# Reading an interface: a minibinder and a HIT domain protein

The starting design is a 67-residue minibinder that lays a helix and the strands of a small sheet against its target, a HIT domain-containing protein from Hyphomicrobiales.

Target sequence: MTRAVARWGCFLPDLTRLASGSSTTNLPASISAIGALIARRVPCEDKDLDNMRAFELDPRLASDTTMIGRLGLCELRLMNDRRWPWLLLVPQREGVTEFHDLTPLDQTMLTFETGLVSKALKNLSGAAKINIGALGNIVPMFHLHIVARSDGDPNWPGPVWGYGTAETYEAAAANRFAADIRQAVLPA

Starting design: MSKSSKRKEIEDEMILFSEEQLEELKKAIIKAAEQMGRSVRFEEEERISSSGKKYYVLKFILRKKPQ

This is the structural model for those sequences.
């Protein structure tokens, strides 16, 4: 145990050395560049270019949401319906339409990210409950809904799915809420 | 059916905000790797964000077992 910790500490020994620019390699080694690099989380390894190009977001999910950010497995998006604070987690795996299509590793990652995001959403919204579900009857690409619910919100205590007509955000309002969520769930 | 299981290595990473989360995730990934018939190796980094928030990066590499 202590040896693993010592090796970990030696790996990140000196922020001054990383930030000093004494490295002759790329100047983007600044602390802010490191933060931006982590927030994007795109696998850039050369050994599987086909895997890098395998996933494309369904256009219907793209058009119905605002991008928030990338977690480890999932892209996090804000549903364009201001009636409820409503997020989507989209695992970046091509061909997945059901939860059981995910590998055990991916199910583990999804479970952890769901817990992180649902806690952040409840805290930020002040909601009484979080509702979680995957439907996929219209857009089969697997996406997990995480919805903040409060007494007296539209259709309470019924589900949000299929109720009424979406009320879109003003662009600035969507961007502000997305930024608040991003601050809560990603390094910033 | 695409066979990502054909890959000798699966590599990914996650961001965590506490040592408890880090240890819980490692245990869960070990179980997942076992279900997939793979060995697992971890690499860990402690970092500080531009706003001063401490966080951890956990990389995990799952390899096909020999035989």
């Amino acid at each position: 145990m202590t040896r693993a910790v010592a090796r970990w500490g030696c790996f990140l020994p000196d922020l001054t050395r990383l930030a000093s620019g004494s490295s002759t390699t790329n100047l983007p080694a600044s602390i802010s560049a490191i933060g931006a690099l982590i927030a994007r989380r795109v696998p850039c390894e050369d050994k599987d270019l086909d895997n890098m190009r395998a996933f494309e977001l369904d256009p219907r999910l793209a058009s119905d949401t605002t991008m928030i950010g990338r977690l480890g497995l999932c892209e996090l998006r804000l549903m364009n319906d201001r009636r409820w604070p409503w997020l989507l987690l989209v695992p970046q795996r091509e061909g997945v339409t059901e939860f059981h299509d995910l590998t055990p590793l991916d199910q583990t990652m999804l479970t952890f990210e769901t817990g992180l995001v649902s806690k952040a959403l409840k805290n930020l919204s002040g909601a009484a409950k979080i509702n979680i579900g995957a439907l996929g009857n219209i857009v089969p690409m697997f996406h997990l809904h995480i919805v903040a619910r409060s007494d007296g919100d539209p259709n309470w205590p019924g589900p949000v799915w299929g109720y009424g007509t979406a009320e879109t955000y003003e662009a600035a309002a969507a961007n502000r809420f997305a930024a608040d969520i991003r601050q809560a769930v990603l390094p910033a | 059916m695409s066979k990502s299981s054909k890959r000798k290595e699966i590599e990914d990473e996650m961001i965590l905000f506490s040592e408890e989360q880090l240890e819980e995730l490692k245990k869960a990934i070990i179980k997942a790797a076992e279900q997939m018939g793979r060995s697992v190796r971890f690499e860990e980094e402690e970092r500080i964000s531009s706003s001063g928030k401490k966080y951890y990066v956990l990389k995990f590499i799952l390899r096909k077992k020999p035989q």

The binder's first helix follows a target helix, with L25 against target F112, I29 against L105, and A32, Q35 and M36 around P104. From the sheet, binder M14, F60 and L62 add contacts along that same helix. Binder I15, F17 and Y55 meet the target's C-terminal stretch, V185 to P187, while R7, E9 and D12 form salt bridges.

All structures and outcomes here are computed, with each substitution's effect deduced from how a predictive model scores the interface. Every round is compared with the baseline, the best design up to that point.

## Round 1: S49Q

What happens when a serine in the binder's second strand becomes a longer glutamine?

Result: S49Q performs about as well as the baseline in silico. Like serine, glutamine rests on target P187, and it adds a hydrogen bond to the backbone of A188. However, the pose shifts and binder K53 loses its bond to the backbone of target Q183, so gain and loss may cancel. Serine stays.

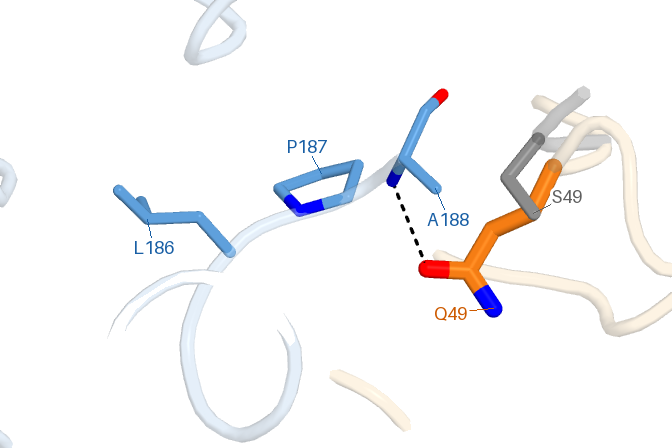
S49Q near target L186, P187 and A188, with the old binder laid onto the new pose, the old side chain gray, the new one orange and target residues blue. The close-ups each come from a single predicted structure, whose polar contacts are dashed; the text counts only contacts that most of the models share.

## Round 2: I15N

Can polar asparagine replace an isoleucine in the first strand?

Result: I15N is predicted to bind far more weakly. Isoleucine packs against target P187, whereas the variant has no reliable placement on the target. A proline ring offers a nonpolar surface, which an amide probably covers poorly.

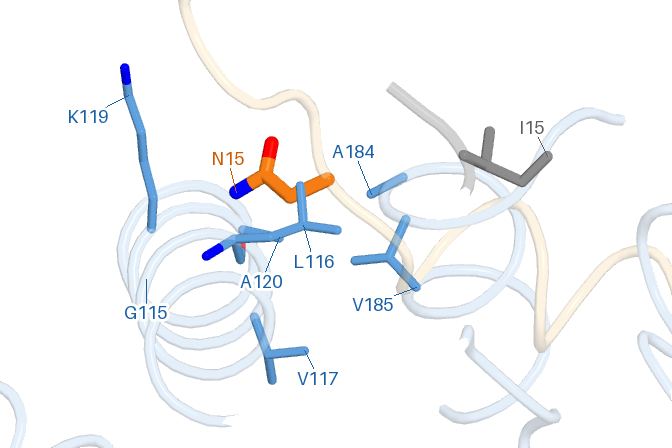
I15N overlaid on the baseline pose, with target L116, A184 and V185.

## Round 3: E13Y

How does an aromatic ring fare in place of a first-strand glutamate?

Result: The score barely separates E13Y from the baseline. Glutamate only grazes target G72 and M109. In a shifted pose, tyrosine brushes those two and L71, apparently burying too little surface to matter. The baseline is unchanged.

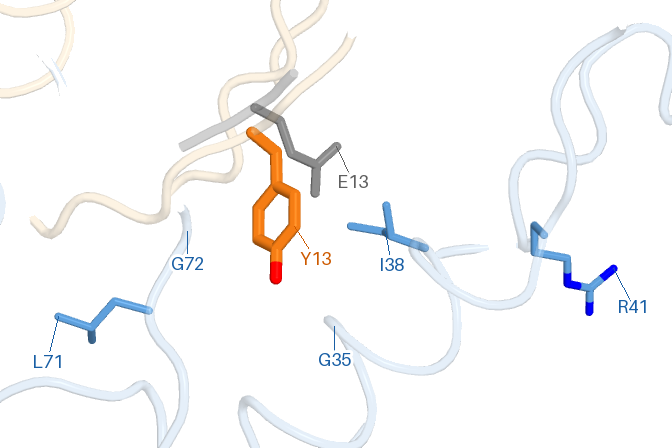
E13Y with target R41, L71 and G72.

## Round 4: I15P

What does proline do at position 15?

Result: I15P underperforms badly in silico. The isoleucine contact with target P187 gives way to an uncertain pose. Proline is nonpolar, but it has less reach and lacks the backbone NH used in strand pairing, so both packing and the sheet may suffer.

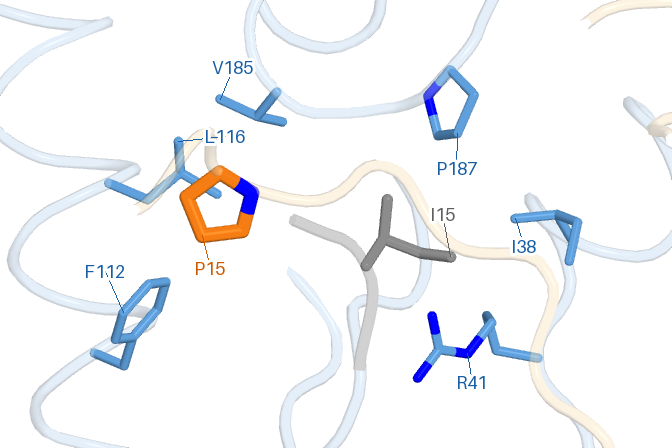
I15P overlaid on the baseline pose, with target L116, V185 and P187.

## Round 5: I15G

And if position 15 has no side chain at all?

Result: By the score, I15G is greatly inferior, and the model cannot settle on a complex. Glycine removes the carbons that meet target P187 and makes the strand more flexible. Either change could account for the loss.

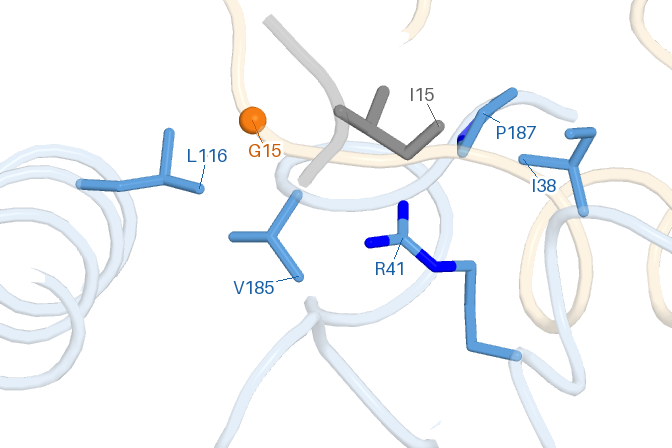
I15G overlaid on the baseline pose, with target L116, V185 and P187.

## Round 6: F17L

Is leucine interchangeable with the phenylalanine in the loop after the first strand?

Result: Much weaker binding is predicted for F17L. Phenylalanine lies against target V185 and L186. The variant adopts a different pose, in which leucine touches F112 and forms a backbone-to-backbone hydrogen bond with target V5. The original arrangement seems to need the broad ring, beyond mere hydrophobicity.

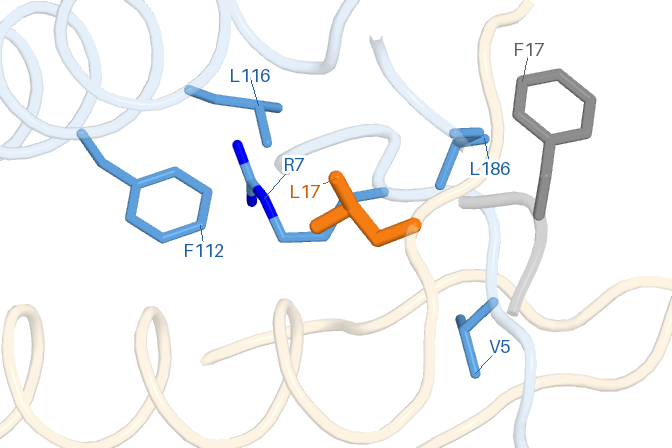
F17L with target V5, F112 and L186, the old binder laid onto the new pose.

## Round 7: M14Q

What follows from exchanging a first-strand methionine for glutamine, which is similar in length?

Result: M14Q falls far short of the baseline in silico. Methionine packs against target M109 and E113, but with glutamine no dependable pose emerges. Polarity is the likely cause, since an amide sheds water at a cost that methionine largely avoids.

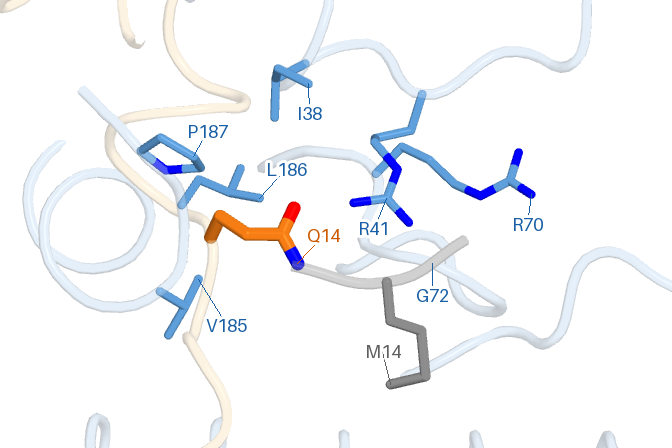
M14Q overlaid on the baseline pose, with target R70, G72 and V185.

## Round 8: E9W

How does the design respond to tryptophan in place of glutamate early in the first strand?

Result: Predicted binding is essentially unchanged. The salt bridge to target K47 disappears, the pose shifts, and tryptophan settles against target A19. Either the bridge contributes little or the new packing makes up for it. E9W is not kept.

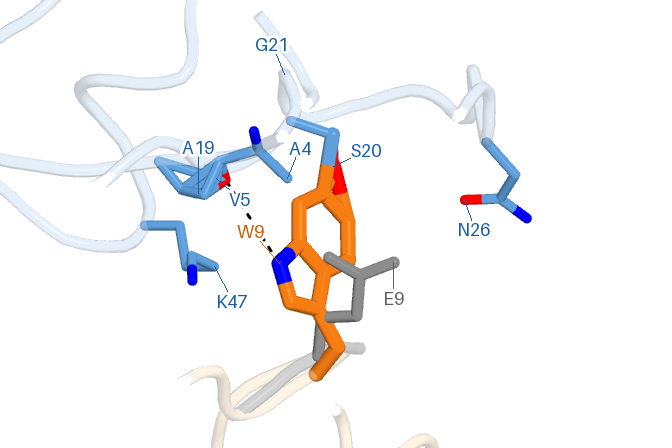
E9W with target A19 and K47, the old binder laid onto the new pose.

## Round 9: A32V

What difference do two extra carbons make at an alanine in the first helix?

Result: A32V is far inferior by the score. Alanine sits directly on target P104, and the valine variant finds no convincing pose. A branched side chain plausibly props the two helices apart, and valine is also less comfortable in a helix.

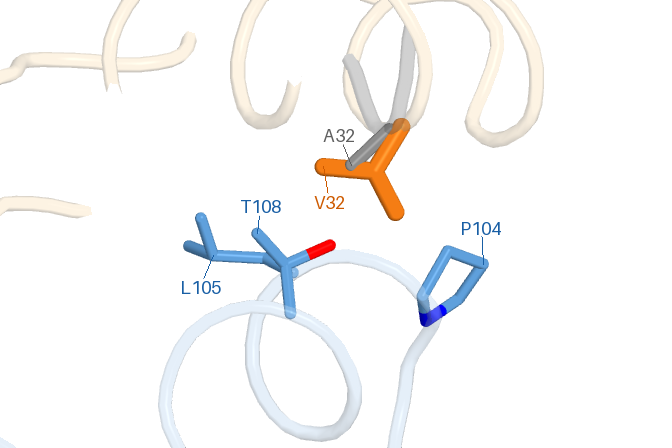
A32V overlaid on the baseline pose, with target P104, L105 and T108.

## Round 10: Y55Q

Can glutamine stand in for a tyrosine in the third strand?

Result: Y55Q is expected to bind much more weakly. Tyrosine packs on target P187, and without it the binder's position becomes uncertain. Aromatic faces pair well with proline rings, an interaction that a flexible amide is unlikely to reproduce.

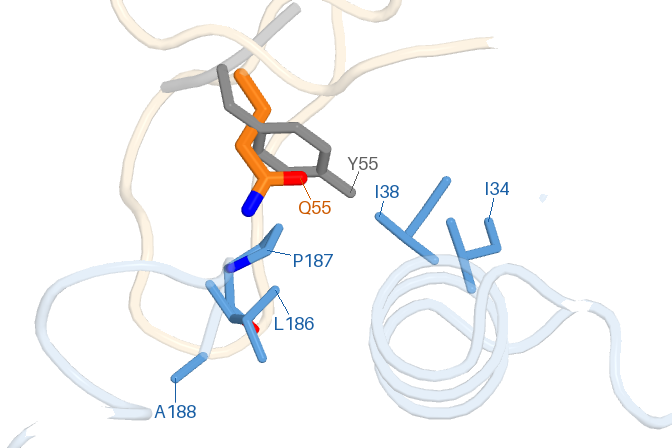
Y55Q overlaid on the baseline pose, with target L186, P187 and A188.

## Round 11: R7Q

What comes of neutralizing an arginine in the binder's N-terminal loop?

Result: R7Q and the baseline are roughly level in silico. Arginine packs against target D48 and forms a salt bridge with it, while glutamine, in a shifted pose, merely skims N51. Water may compete for this peripheral bridge, limiting its value. Arginine is retained.

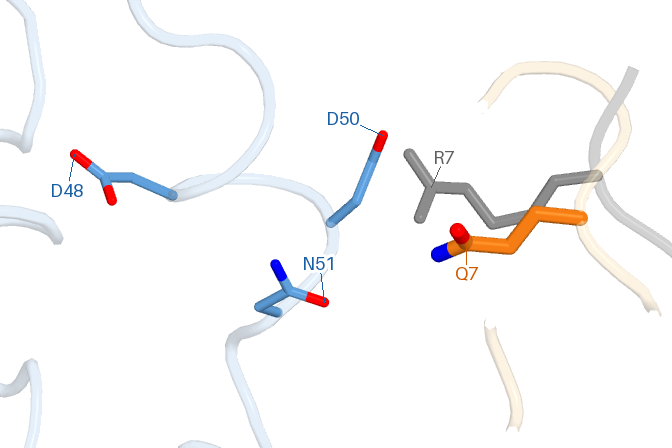
R7Q with target D48, D50 and N51.

## Round 12: Q21F

How does phenylalanine fare in place of a glutamine near the start of the first helix?

Result: Q21F heavily underperforms in silico. Glutamine makes only glancing contact with target F112, and the variant yields no trustworthy pose. Pairing two aromatic rings might look attractive, but the added bulk may not fit. The contacts alone do not explain so large a drop.

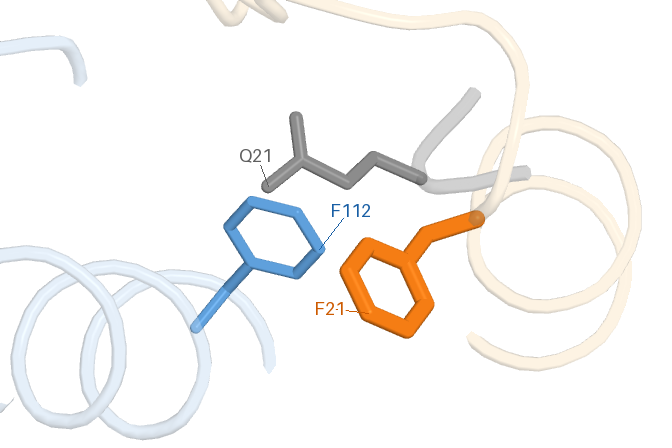
Q21F overlaid on the baseline pose, with target F112.

## Round 13: I29G

What if an isoleucine midway along that helix becomes glycine?

Result: I29G is predicted to bind far more weakly. Isoleucine packs against target L105, whereas the glycine variant cannot be placed with confidence. It probably suffers twice, from lost hydrophobic contact and from a less stable helix.

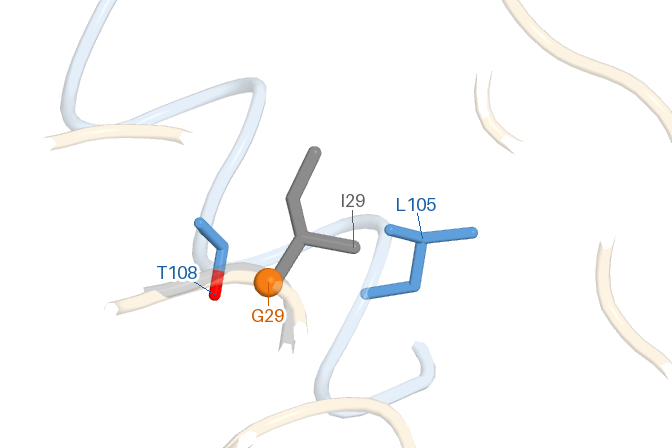
I29G overlaid on the baseline pose, with target L105 and T108.

## Round 14: I15Q

What does glutamine, one carbon longer than asparagine, do at position 15?

Result: The score puts I15Q far below the baseline, again without a well-defined pose. Asparagine, proline, glycine and glutamine all lack isoleucine's branched hydrocarbon side chain, suggesting that this nonpolar bulk is what suits the strand and its contact with target P187.

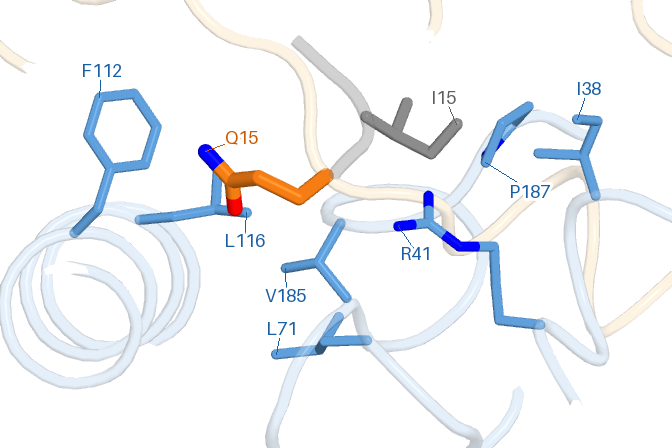
I15Q overlaid on the baseline pose, with target L116, V185 and P187.

## Round 15: E24A

What is the effect of trimming a first-helix glutamate to alanine?

Result: E24A outperforms the baseline in silico. Glutamate has no consistent contact with the target, but alanine packs against target F112 as the pose shifts. A small, helix-friendly methyl group probably lets the ring approach more closely than a charged side chain does. E24A is carried forward as the new baseline.

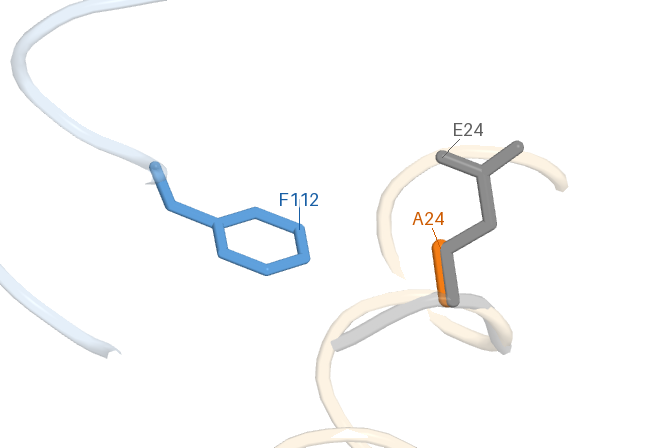
E24A with target F112, the old binder laid onto the new pose.

## Round 16: D12R

With A24 in place, what happens when a first-strand aspartate reverses its charge?

Result: D12R is predicted to bind more tightly. Aspartate forms a salt bridge with target R93 but also lies near negatively charged D106. Arginine keeps the packing on M109 and removes that repulsion, although it gives up the bridge and places its own positive charge near R93. The pose shifts, and binder I29 gains contact with target T108.

Relief near D106 and the added packing may outweigh the cost, but charge pairing alone does not explain the gain. The baseline now carries E24A+D12R.

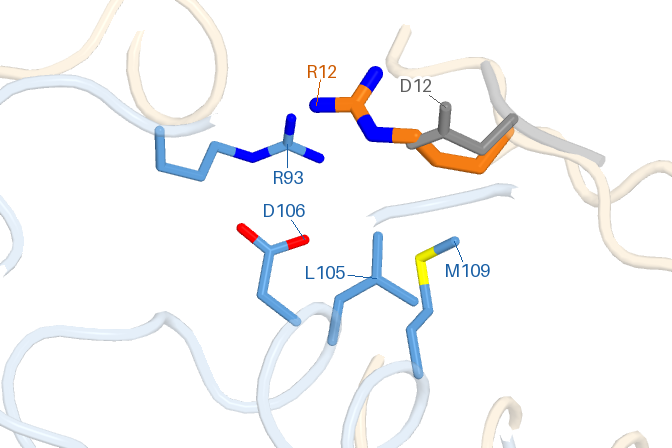
D12R with target R93, D106 and M109.

## Round 17: I15N

How does asparagine at position 15 behave on this updated baseline?

Result: I15N is once more far inferior by the score. Isoleucine still packs on target P187 in the baseline, and the variant again lacks a credible pose. The two adopted substitutions evidently do not compensate for losing it, so I15 stays.

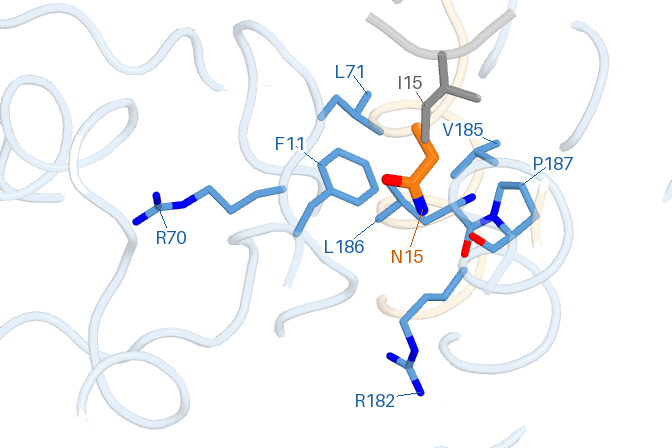
I15N overlaid on the updated baseline pose, with target V185, L186 and P187.

## Round 18: Q21D

What does a short, acidic aspartate do at position 21?

Result: Q21D is predicted to bind about as tightly as the baseline and is not adopted. The pose shifts, but aspartate, like glutamine, hardly reaches target F112. Alongside Q21F, tested on the earlier baseline, this suggests that the position accepts polar side chains more readily than a bulky ring.

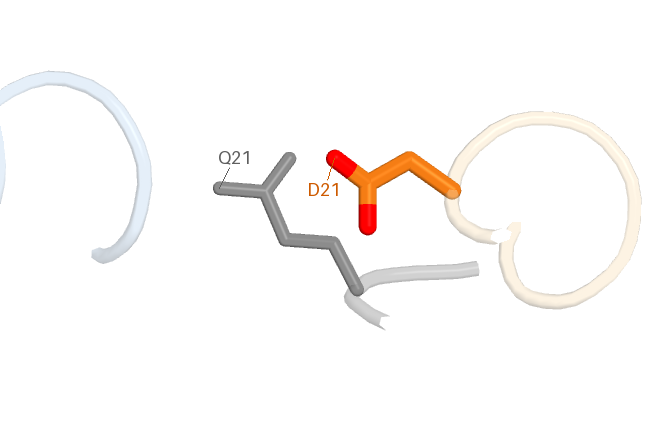
Q21D, with no target residue close enough to be drawn.

## The resulting design

The best design overall is E24A+D12R, which outperforms the starting design in silico and has a confidently modelled interface.

Final design: MSKSSKRKEIEREMILFSEEQLEALKKAIIKAAEQMGRSVRFEEEERISSSGKKYYVLKFILRKKPQ

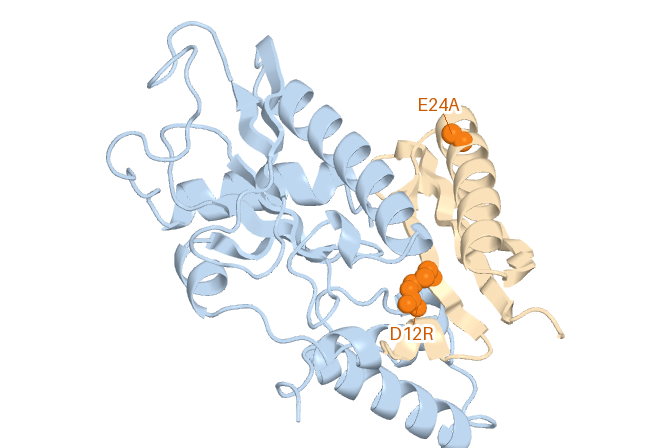
The whole final complex, with the target pale blue, the binder pale orange and the substituted side chains at positions 12 and 24 as orange spheres.

## What this target wants from a binder

The predictions favor close nonpolar packing on two patches. Along the target helix, they favor small alanines at binder position 32, against P104, and position 24, against F112. Larger hydrophobic side chains fill out this patch, with I29 on target L105 and T108, and M14 on M109, F112 and E113. Binder L25, A28, M36, F60 and L62 also pack here, though their contributions are untested.

At the target's C-terminal end, the predictions favor branched I15 and aromatic Y55 against P187, with the ring of F17 contacting L116, V185 and P187 in the final model.

Individual salt bridges appear less important. Binder positions 7, 9, 13 and 49 each tolerate the substitution tried, and position 12 is predicted to do better with arginine than with a bridging aspartate.

The changes to avoid, by these predictions, are polar amides at binder positions 14, 15 and 55, glycine at 15 or 29, proline at 15, loss of the ring at 17, and added bulk at 21 or 32.